# Tuning a minibinder against a Puccinia sorghi protein

The target is a DUF4219 domain-containing protein from Puccinia sorghi: MEKLDLIYLKLAIDSVPVLTQDNYSIWHTRILNYFDILKIKDYFLEGKGAISKDDSRNVRTILTAKIDASVHANVITHLNKDGALLIWKAIINFFASQHAN

The starting binder has 79 residues: SELERVGKILDGLNAAQLFLIRLLIRLYKKGDGAETMKEISAADKALDAVNKIDDYYVKKYERLQREKDAHDKIFGPPN

Predicted complex (target, then binder):
């Protein structure tokens, strides 16, 4: 990993708040901006293209690190913990289902 | 609503964050001259200031969201 990539990742991570029940709109926008900067947004939004194993690992790590323990408990399962796209969809579905009630 | 106004402020703060991040990346690519290092230091301090303001408004947004959710639970959401 190049020095510039580490700086970029750190700075982008710092702008994303830890996801709670009260800040989903902010978190969602900032995560999408992160995906856009990495040029992987279409993969997560539309299922188009592919992402590298490194990008998949980095996204999985960020999504796990940037969710509060209470959200983590409701979202992360043995079935999805190793898949960046699966975690992403689980988060989106969790917050969508709360507003469907 | 105040929630919407704070949301717009947060969008502006994120735009400022991204501008400063892109500036820092350009400066690091430019090289290691003394003037470039002064510019990096200034941009980094500006980003720190923006991040502190952002932290304040994120917390305000979270409080306003909690208040709205509590209200909507009692009275139902607006039309």
């Amino acid at each position: 990993m190049e020095k510039l990539d580490l700086i970029y990742l750190k700075l982008a991570i710092d702008s994303v708040p830890v996801l709670t029940q009260d800040n989903y709109s902010i978190w969602h926008t900032r995560i999408l901006n992160y995906f856009d900067i990495l040029k992987i947004k279409d993969y997560f939004l539309e299922g188009k293209g592919a992402i590298s194993k490194d990008d998949s690992r980095n996204v999985r790590t960020i999504l796990t690190a940037k969710i509060d323990a209470s959200v983590h408990a409701n979202v992360i399962t043995h079935l999805n913990k190793d898949g960046a796209l699966l975690i992403w969809k689980a988060i989106i579905n969790f917050f969508a289902s709360q507003h469907a009630n | 609503s105040e929630l919407e106004r704070v949301g717009k402020i947060l969008d502006g703060l994120n735009a400022a964050q991204l501008f400063l991040i892109r500036l820092l990346i350009r400066l690091y690519k430019k090289g290691d001259g003394a003037e470039t290092m002064k510019e990096i230091s200034a941009a980094d301090k500006a980003l720190d200031a923006v991040n502190k303001i952002d932290d304040y408004y994120v917390k305000k947004y979270e409080r306003l969201q909690r208040e709205k959710d509590a209200h909507d639970k009692i009275f139902g959401p607006p039309n």

The site is mostly helical. On the target, Leu4, Ile7, Tyr8 and Leu11 form a hydrophobic patch, Ile26 sits beside polar Arg30 and Asn33, and a loop presents Asp22 and Asn23. Two binder helices cover this surface.

All structures and binding outcomes here are computer predictions, not measurements. Each design modifies the incumbent, the best binder so far. Residues belong to the binder unless marked as the target's.

1. Does Ile21Ala/Asp44Trp make the binder stickier? Ile21, on helix 1, touches target Tyr8 and Leu11; Asp44, on helix 2, has no stable partner. Prediction: yes, stickier, and this becomes the incumbent. Ala21 keeps both contacts, while Trp44 reaches target Leu11. Extra hydrophobic burial may explain the gain, though neither change is tested alone.

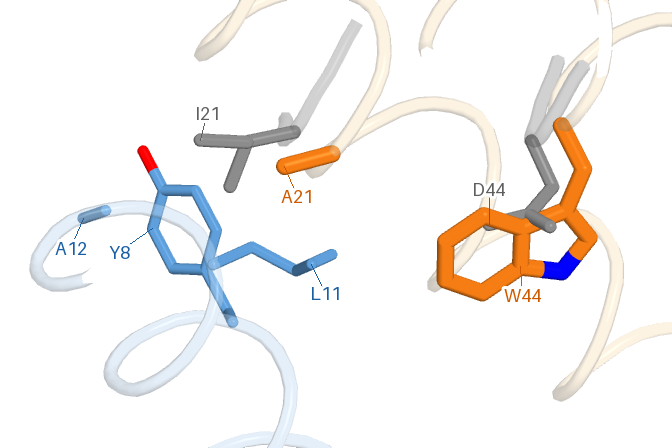
Ile21Ala/Asp44Trp beside target Tyr8, Leu11 and Ala12, with old side chains gray, new ones orange and target residues blue. The close-ups each come from a single predicted structure, whose polar contacts are dashed; some don't hold up in repeat predictions, and the text doesn't count them.

2. Would Arg22Tyr/Val58Gly leave binding unaffected? Arg22 hydrogen-bonds to target Tyr8, and Val58 grazes target Ile26 and Arg30. Prediction: no, binding would drop sharply. Neither replacement holds a contact, and Trp44 loses target Leu11. Flexible glycine may also weaken helix 2.

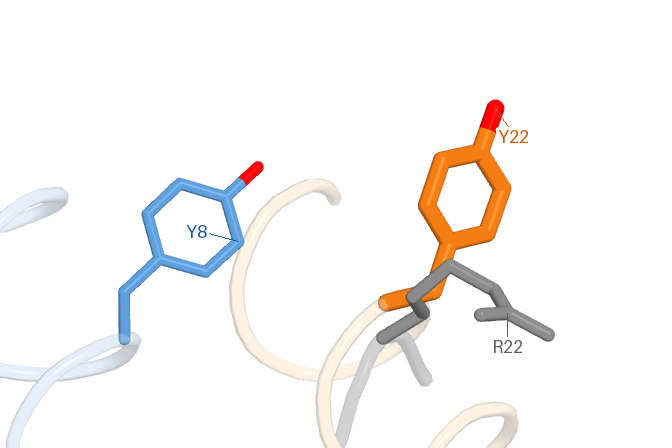
Arg22Tyr beside target Tyr8.

3. How would Leu10His/Ala21Pro fare against the incumbent? Leu10 rests against target Ile26, and Ala21 against target Tyr8 and Leu11. Prediction: likely far worse. The binder shifts, leaving His10 brushing target Thr29 and Pro21 against target Leu11 and Ile37. Proline may distort helix 1.

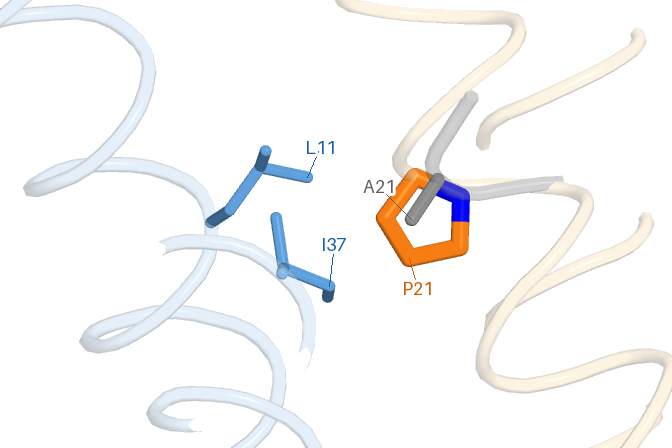
Ala21Pro near target Leu11 and Ile37, with the old binder overlaid on the new pose.

4. Does Leu18Ala/Lys29Ala bind more tightly or more loosely? Along helix 1, Leu18 meets target Ala12 and Lys29 meets target Leu4. Prediction: more loosely. Both contacts disappear, probably because alanine is too short to reach.

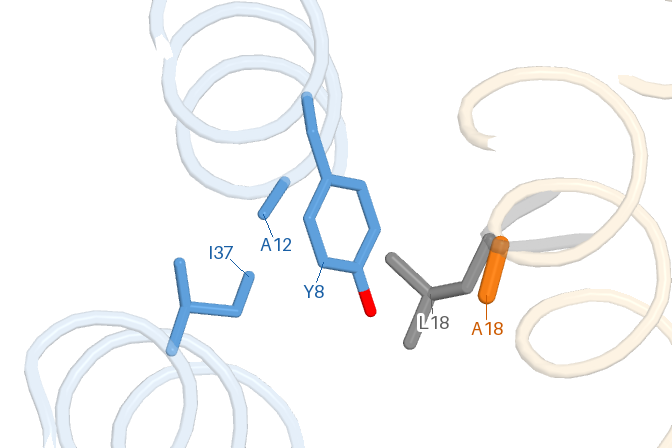
Leu18Ala with target Tyr8, Ala12 and Ile37.

5. Does Arg5Glu/Ile74Phe make the binder stickier? Neither Arg5 on helix 1 nor Ile74 on helix 2 consistently touches the target. Prediction: no, about equally sticky, so the incumbent stays. The replacements also sit outside the interface, which likely explains the tolerance.

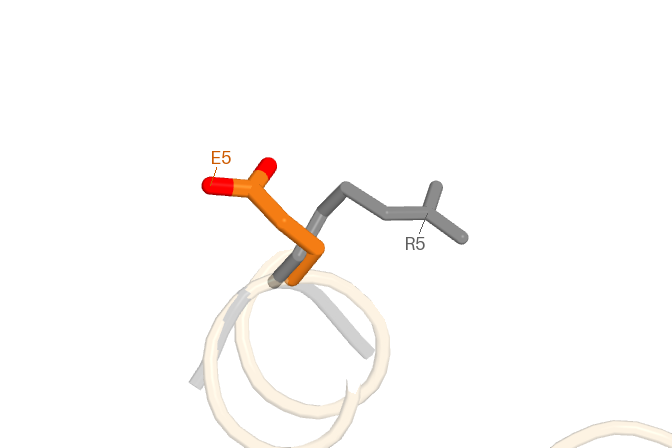
Arg5Glu, with no target residue near enough to draw.

6. Is it true that Ile25Ser/Val58Trp would leave binding unaffected? Ile25 nestles among target Leu4, Ile7 and Tyr8; Val58 skims target Ile26 and Arg30. Prediction: no, binding would fall steeply. The binder cannot be placed reliably, so contacts offer no explanation. Small, polar serine may suit the hydrophobic patch poorly, and tryptophan may crowd the interface.

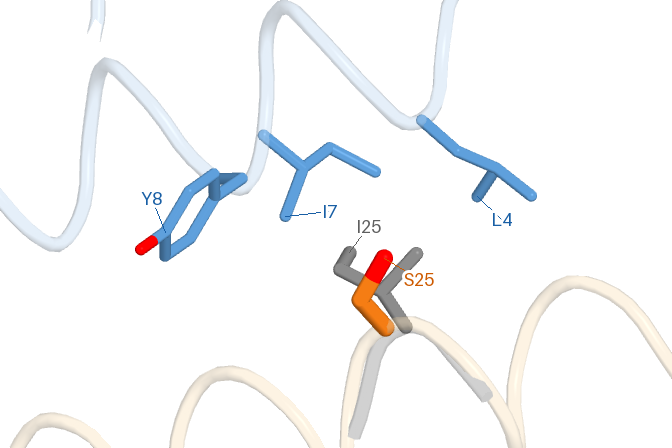
Ile25Ser overlaid on the incumbent's pose, with target Leu4, Ile7 and Tyr8.

7. Were the binder to carry Gln17Glu/Leu47Lys, how would it fare? Gln17 on helix 1 brushes target Ser15 and Arg30; Leu47 on helix 2 just reaches target Leu11. Prediction: likely better, making this the new incumbent. Glu17 settles against target Ser15, while Lys47 lies along target Leu11 and forms a salt bridge with target Asp14. Elsewhere, Arg22 pairs with target Asp36, though some contacts with target Arg30 go. Lysine's greasy stem and charged tip plausibly suit this spot, but the credit belongs to the pair.

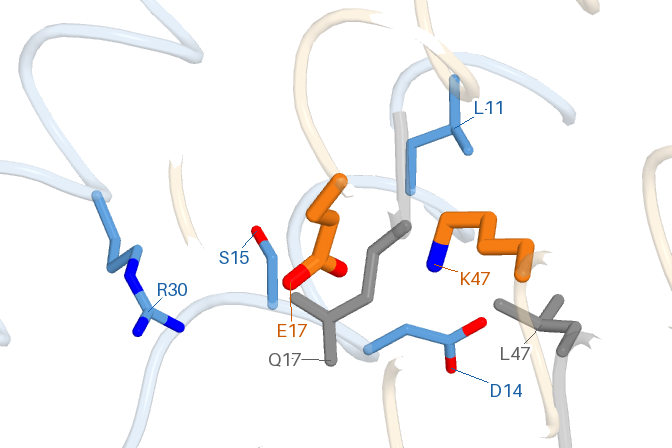
Gln17Glu/Leu47Lys with target Leu11, Asp14, Ser15 and Arg30.

8. Does Trp44Tyr/Gln65His tighten or loosen binding? Trp44 covers target Lys10 and Leu11, and Gln65, farther along helix 2, touches target Asp22. Prediction: it loosens greatly. No dependable arrangement emerges, so the cause is unclear, though tyrosine offers less hydrophobic surface than tryptophan.

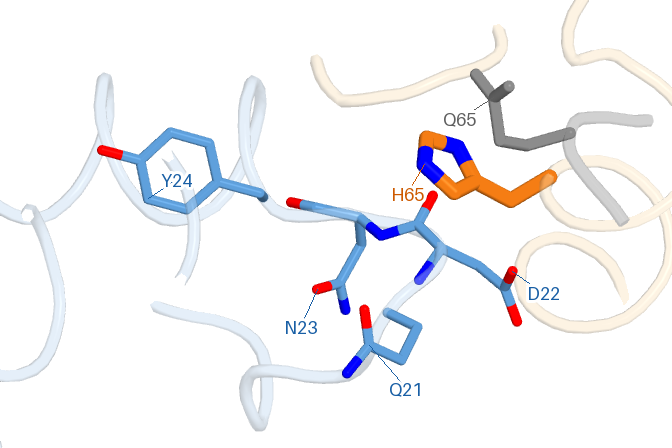
Gln65His overlaid on the incumbent's pose, with target Gln21, Asp22, Asn23 and Tyr24.

9. Is the binder stickier with Leu18Ile/Val58Leu? Leu18 contacts target Asn33 and Ile37, and Val58 contacts target Ile26. Prediction: no, less sticky. Ile18 keeps both partners, Leu58 switches to target Pro17, and Arg22 loses its salt bridge. Shape seems to matter even when hydrophobicity is preserved.

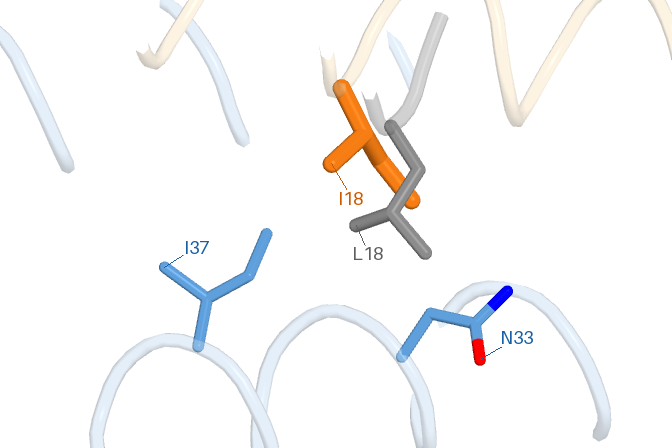
Leu18Ile beside target Asn33 and Ile37.

10. Would binding be unaffected by Arg22Glu/Glu62Asn? Arg22 pairs with target Asp36; Glu62, on helix 2, touches target Asp22 and hydrogen-bonds to target Asn23. Prediction: no, it would drop a long way. Glu22 has no partner, and Asn62 keeps only target Asp22. Repulsion from target Asp36 and the lost hydrogen bond may both contribute.

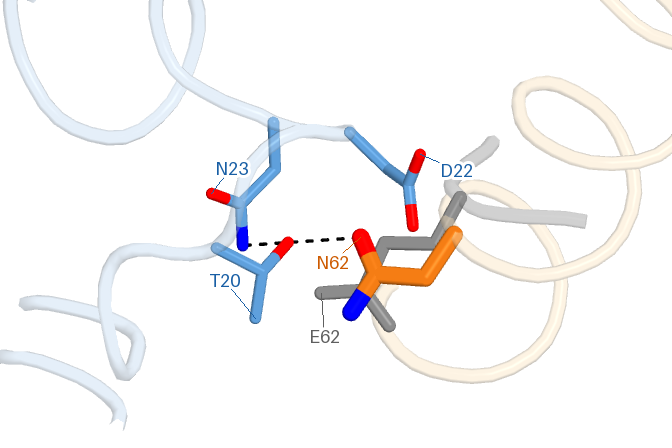
Glu62Asn with target Thr20, Asp22 and Asn23.

11. How would Leu10Arg/Asn14Lys compare with the incumbent? On helix 1, Leu10 leans on target Ile26, and Asn14 hydrogen-bonds to target Arg30 and Asn33. Prediction: likely much worse. The binder's position becomes uncertain. One guess is that target Arg30 repels the new positive charges.

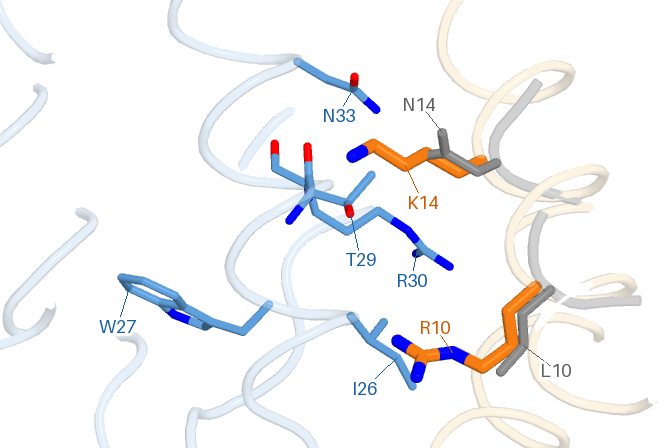
Leu10Arg/Asn14Lys overlaid on the incumbent's pose, with target Ile26, Trp27, Thr29, Arg30 and Asn33.

12. Does Leu10Val/Ile25Phe hold the target more tightly or more loosely? Leu10 meets target Ile26, and Ile25 meets target Tyr8 and Leu11. Prediction: far more loosely. Val10 retains its partner, while Phe25 trades target Leu11 for target Leu4. The ring may fit poorly, and valine is a weaker helix former than leucine.

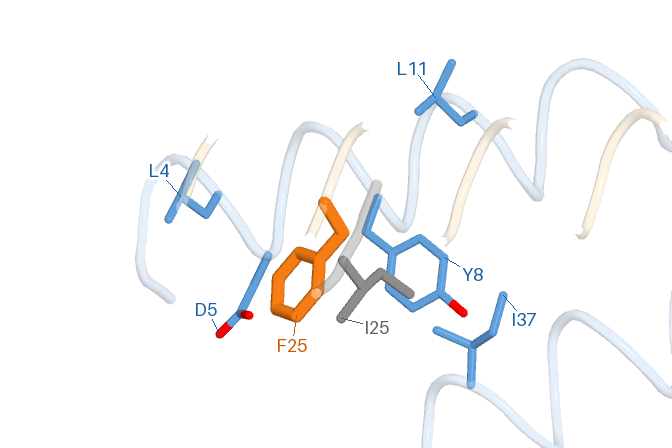
Ile25Phe with target Leu4, Asp5, Tyr8, Leu11 and Ile37.

13. Does Glu62Arg/Arg66Lys make the binder stickier? Glu62 hydrogen-bonds to target Asn23, and Arg66, one turn away, forms a salt bridge with target Asp22. Prediction: no, much less sticky. Arg62 touches target Thr20 and Asp22, and Lys66 stays beside the latter, but both bonds vanish, as does Lys47's salt bridge. Geometry apparently matters more here than added positive charge.

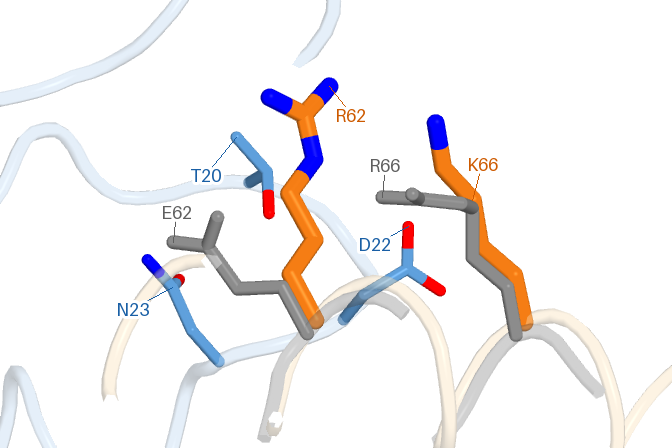
Glu62Arg/Arg66Lys with target Thr20, Asp22 and Asn23.

14. Would Tyr28Val/Asp54Trp leave binding as it is? Tyr28 on helix 1 covers target Lys3 and Ile7; Asp54 on helix 2 pairs with target Arg30. Prediction: no, binding would fall sharply. Val28 keeps both neighbors, and Trp54 lies against target Ile26 and Arg30. That packing probably cannot repay the salt bridges lost at positions 54 and 47.

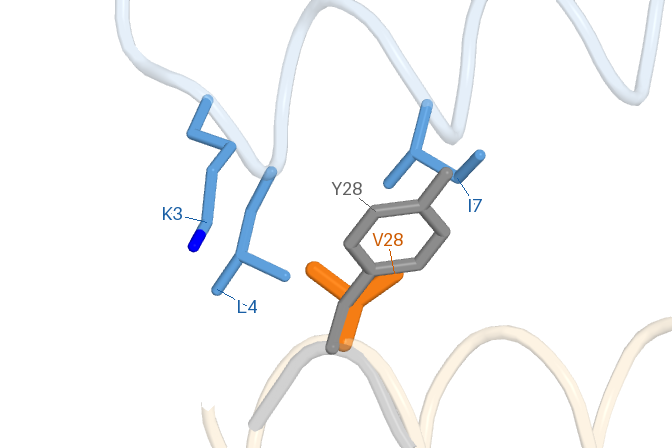
Tyr28Val with target Lys3, Leu4 and Ile7.

15. How would a binder carrying Asn14Leu/Asp54Asn fare? Asn14 hydrogen-bonds to target Arg30 and Asn33, while Asp54 balances that arginine's charge. Prediction: likely far worse than the incumbent. Leu14 merely touches target Arg30, and Asn54 offers it a hydrogen bond in place of a salt bridge. This arginine seems to prefer polar and acidic partners.

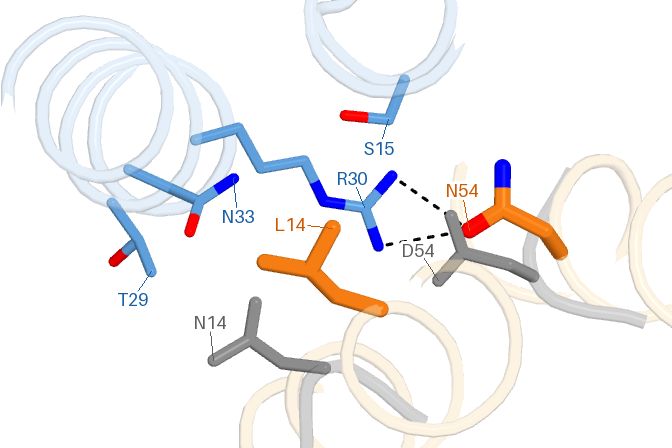
Asn14Leu/Asp54Asn with target Ser15, Thr29, Arg30 and Asn33.

16. Is binding tighter or looser with Glu62Asn/Arg66Asn? Glu62 and Arg66 bond to target Asn23 and Asp22, respectively. Prediction: much looser. Asn62 touches both without the hydrogen bond, and Asn66 scarcely reaches target Asp22. Short, neutral side chains probably cannot secure this loop.

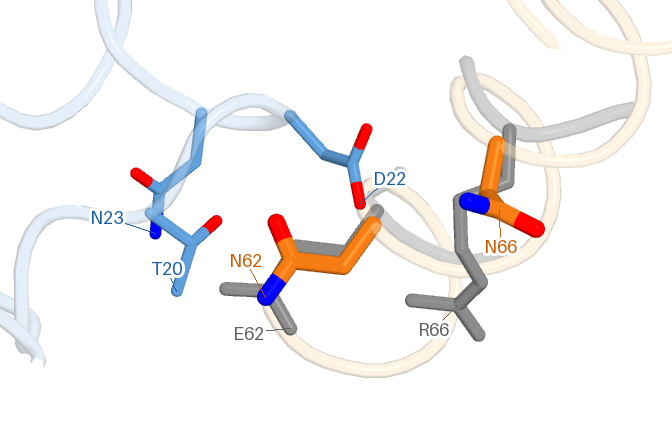
Glu62Asn/Arg66Asn with target Thr20, Asp22 and Asn23.

17. Does Glu17Asn/Glu62Asp give a stickier binder? Glu17 rests on target Ser15, and Glu62 on target Asp22 and Asn23. Prediction: no, far less sticky. Both replacements make only glancing contact. Asp62 keeps the charge but loses the hydrogen bond, suggesting that reach matters.

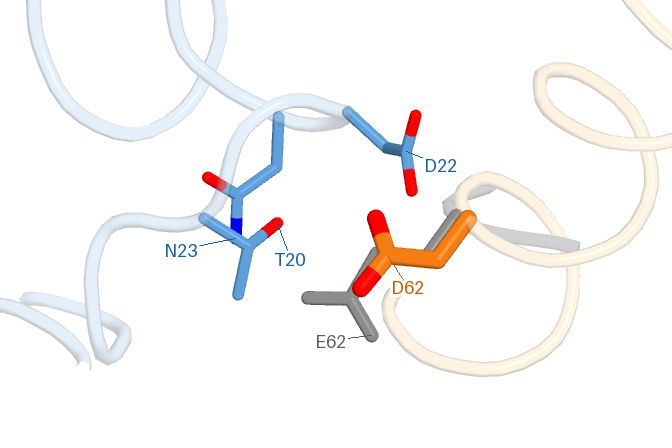
Glu62Asp with target Thr20, Asp22 and Asn23.

18. Would Leu10Glu/Glu17Tyr leave binding unaffected? Leu10 contacts target Ile26, and Glu17 contacts target Ser15. Prediction: no, binding would drop greatly. Tyr17 hydrogen-bonds to target Ser15 and reaches target Asn33 and Ile37, but Glu10 only grazes target Thr29, and Arg66 loses its salt bridge. The losses likely outweigh the new contacts.

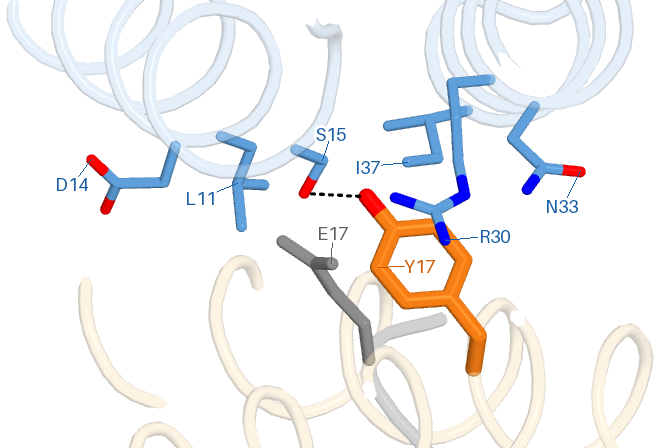
Glu17Tyr with target Leu11, Asp14, Ser15, Arg30, Asn33 and Ile37.

The best overall is design 7, carrying Gln17Glu/Ile21Ala/Asp44Trp/Leu47Lys. Its interface is modelled with confidence, and it is predicted to bind far better than the starting binder.

Its sequence is: SELERVGKILDGLNAAELFLARLLIRLYKKGDGAETMKEISAAWKAKDAVNKIDDYYVKKYERLQREKDAHDKIFGPPN

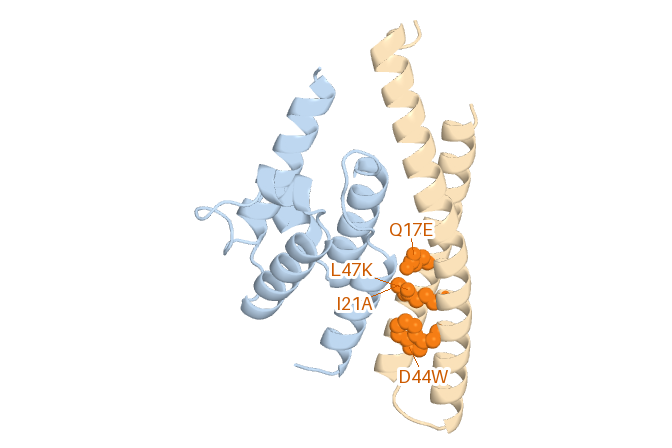
The final complex, with the target pale blue, the binder pale orange and side chains that differ from the start as orange spheres.

What does this target want? Because changes come in pairs, individual preferences are inferences. Over the target's hydrophobic patch, the predictions favor small Ala21 together with large Trp44, alongside Ile25 and Tyr28. They also favor Leu10 and Val58 against target Ile26, and Leu18 against target Ile37.

Around that packing, they favor well-matched polar partners: Asn14 and acidic Asp54 for target Arg30, Glu17 for target Ser15, and positive Lys47 and Arg22 for target Asp14 and Asp36. At the target's Asp22 and Asn23 loop, they favor long, charged Glu62 and Arg66.

The predictions argue against shortening these side chains, swapping salt bridges for bulk, putting charge at position 10, or placing proline or glycine within the contacting helices.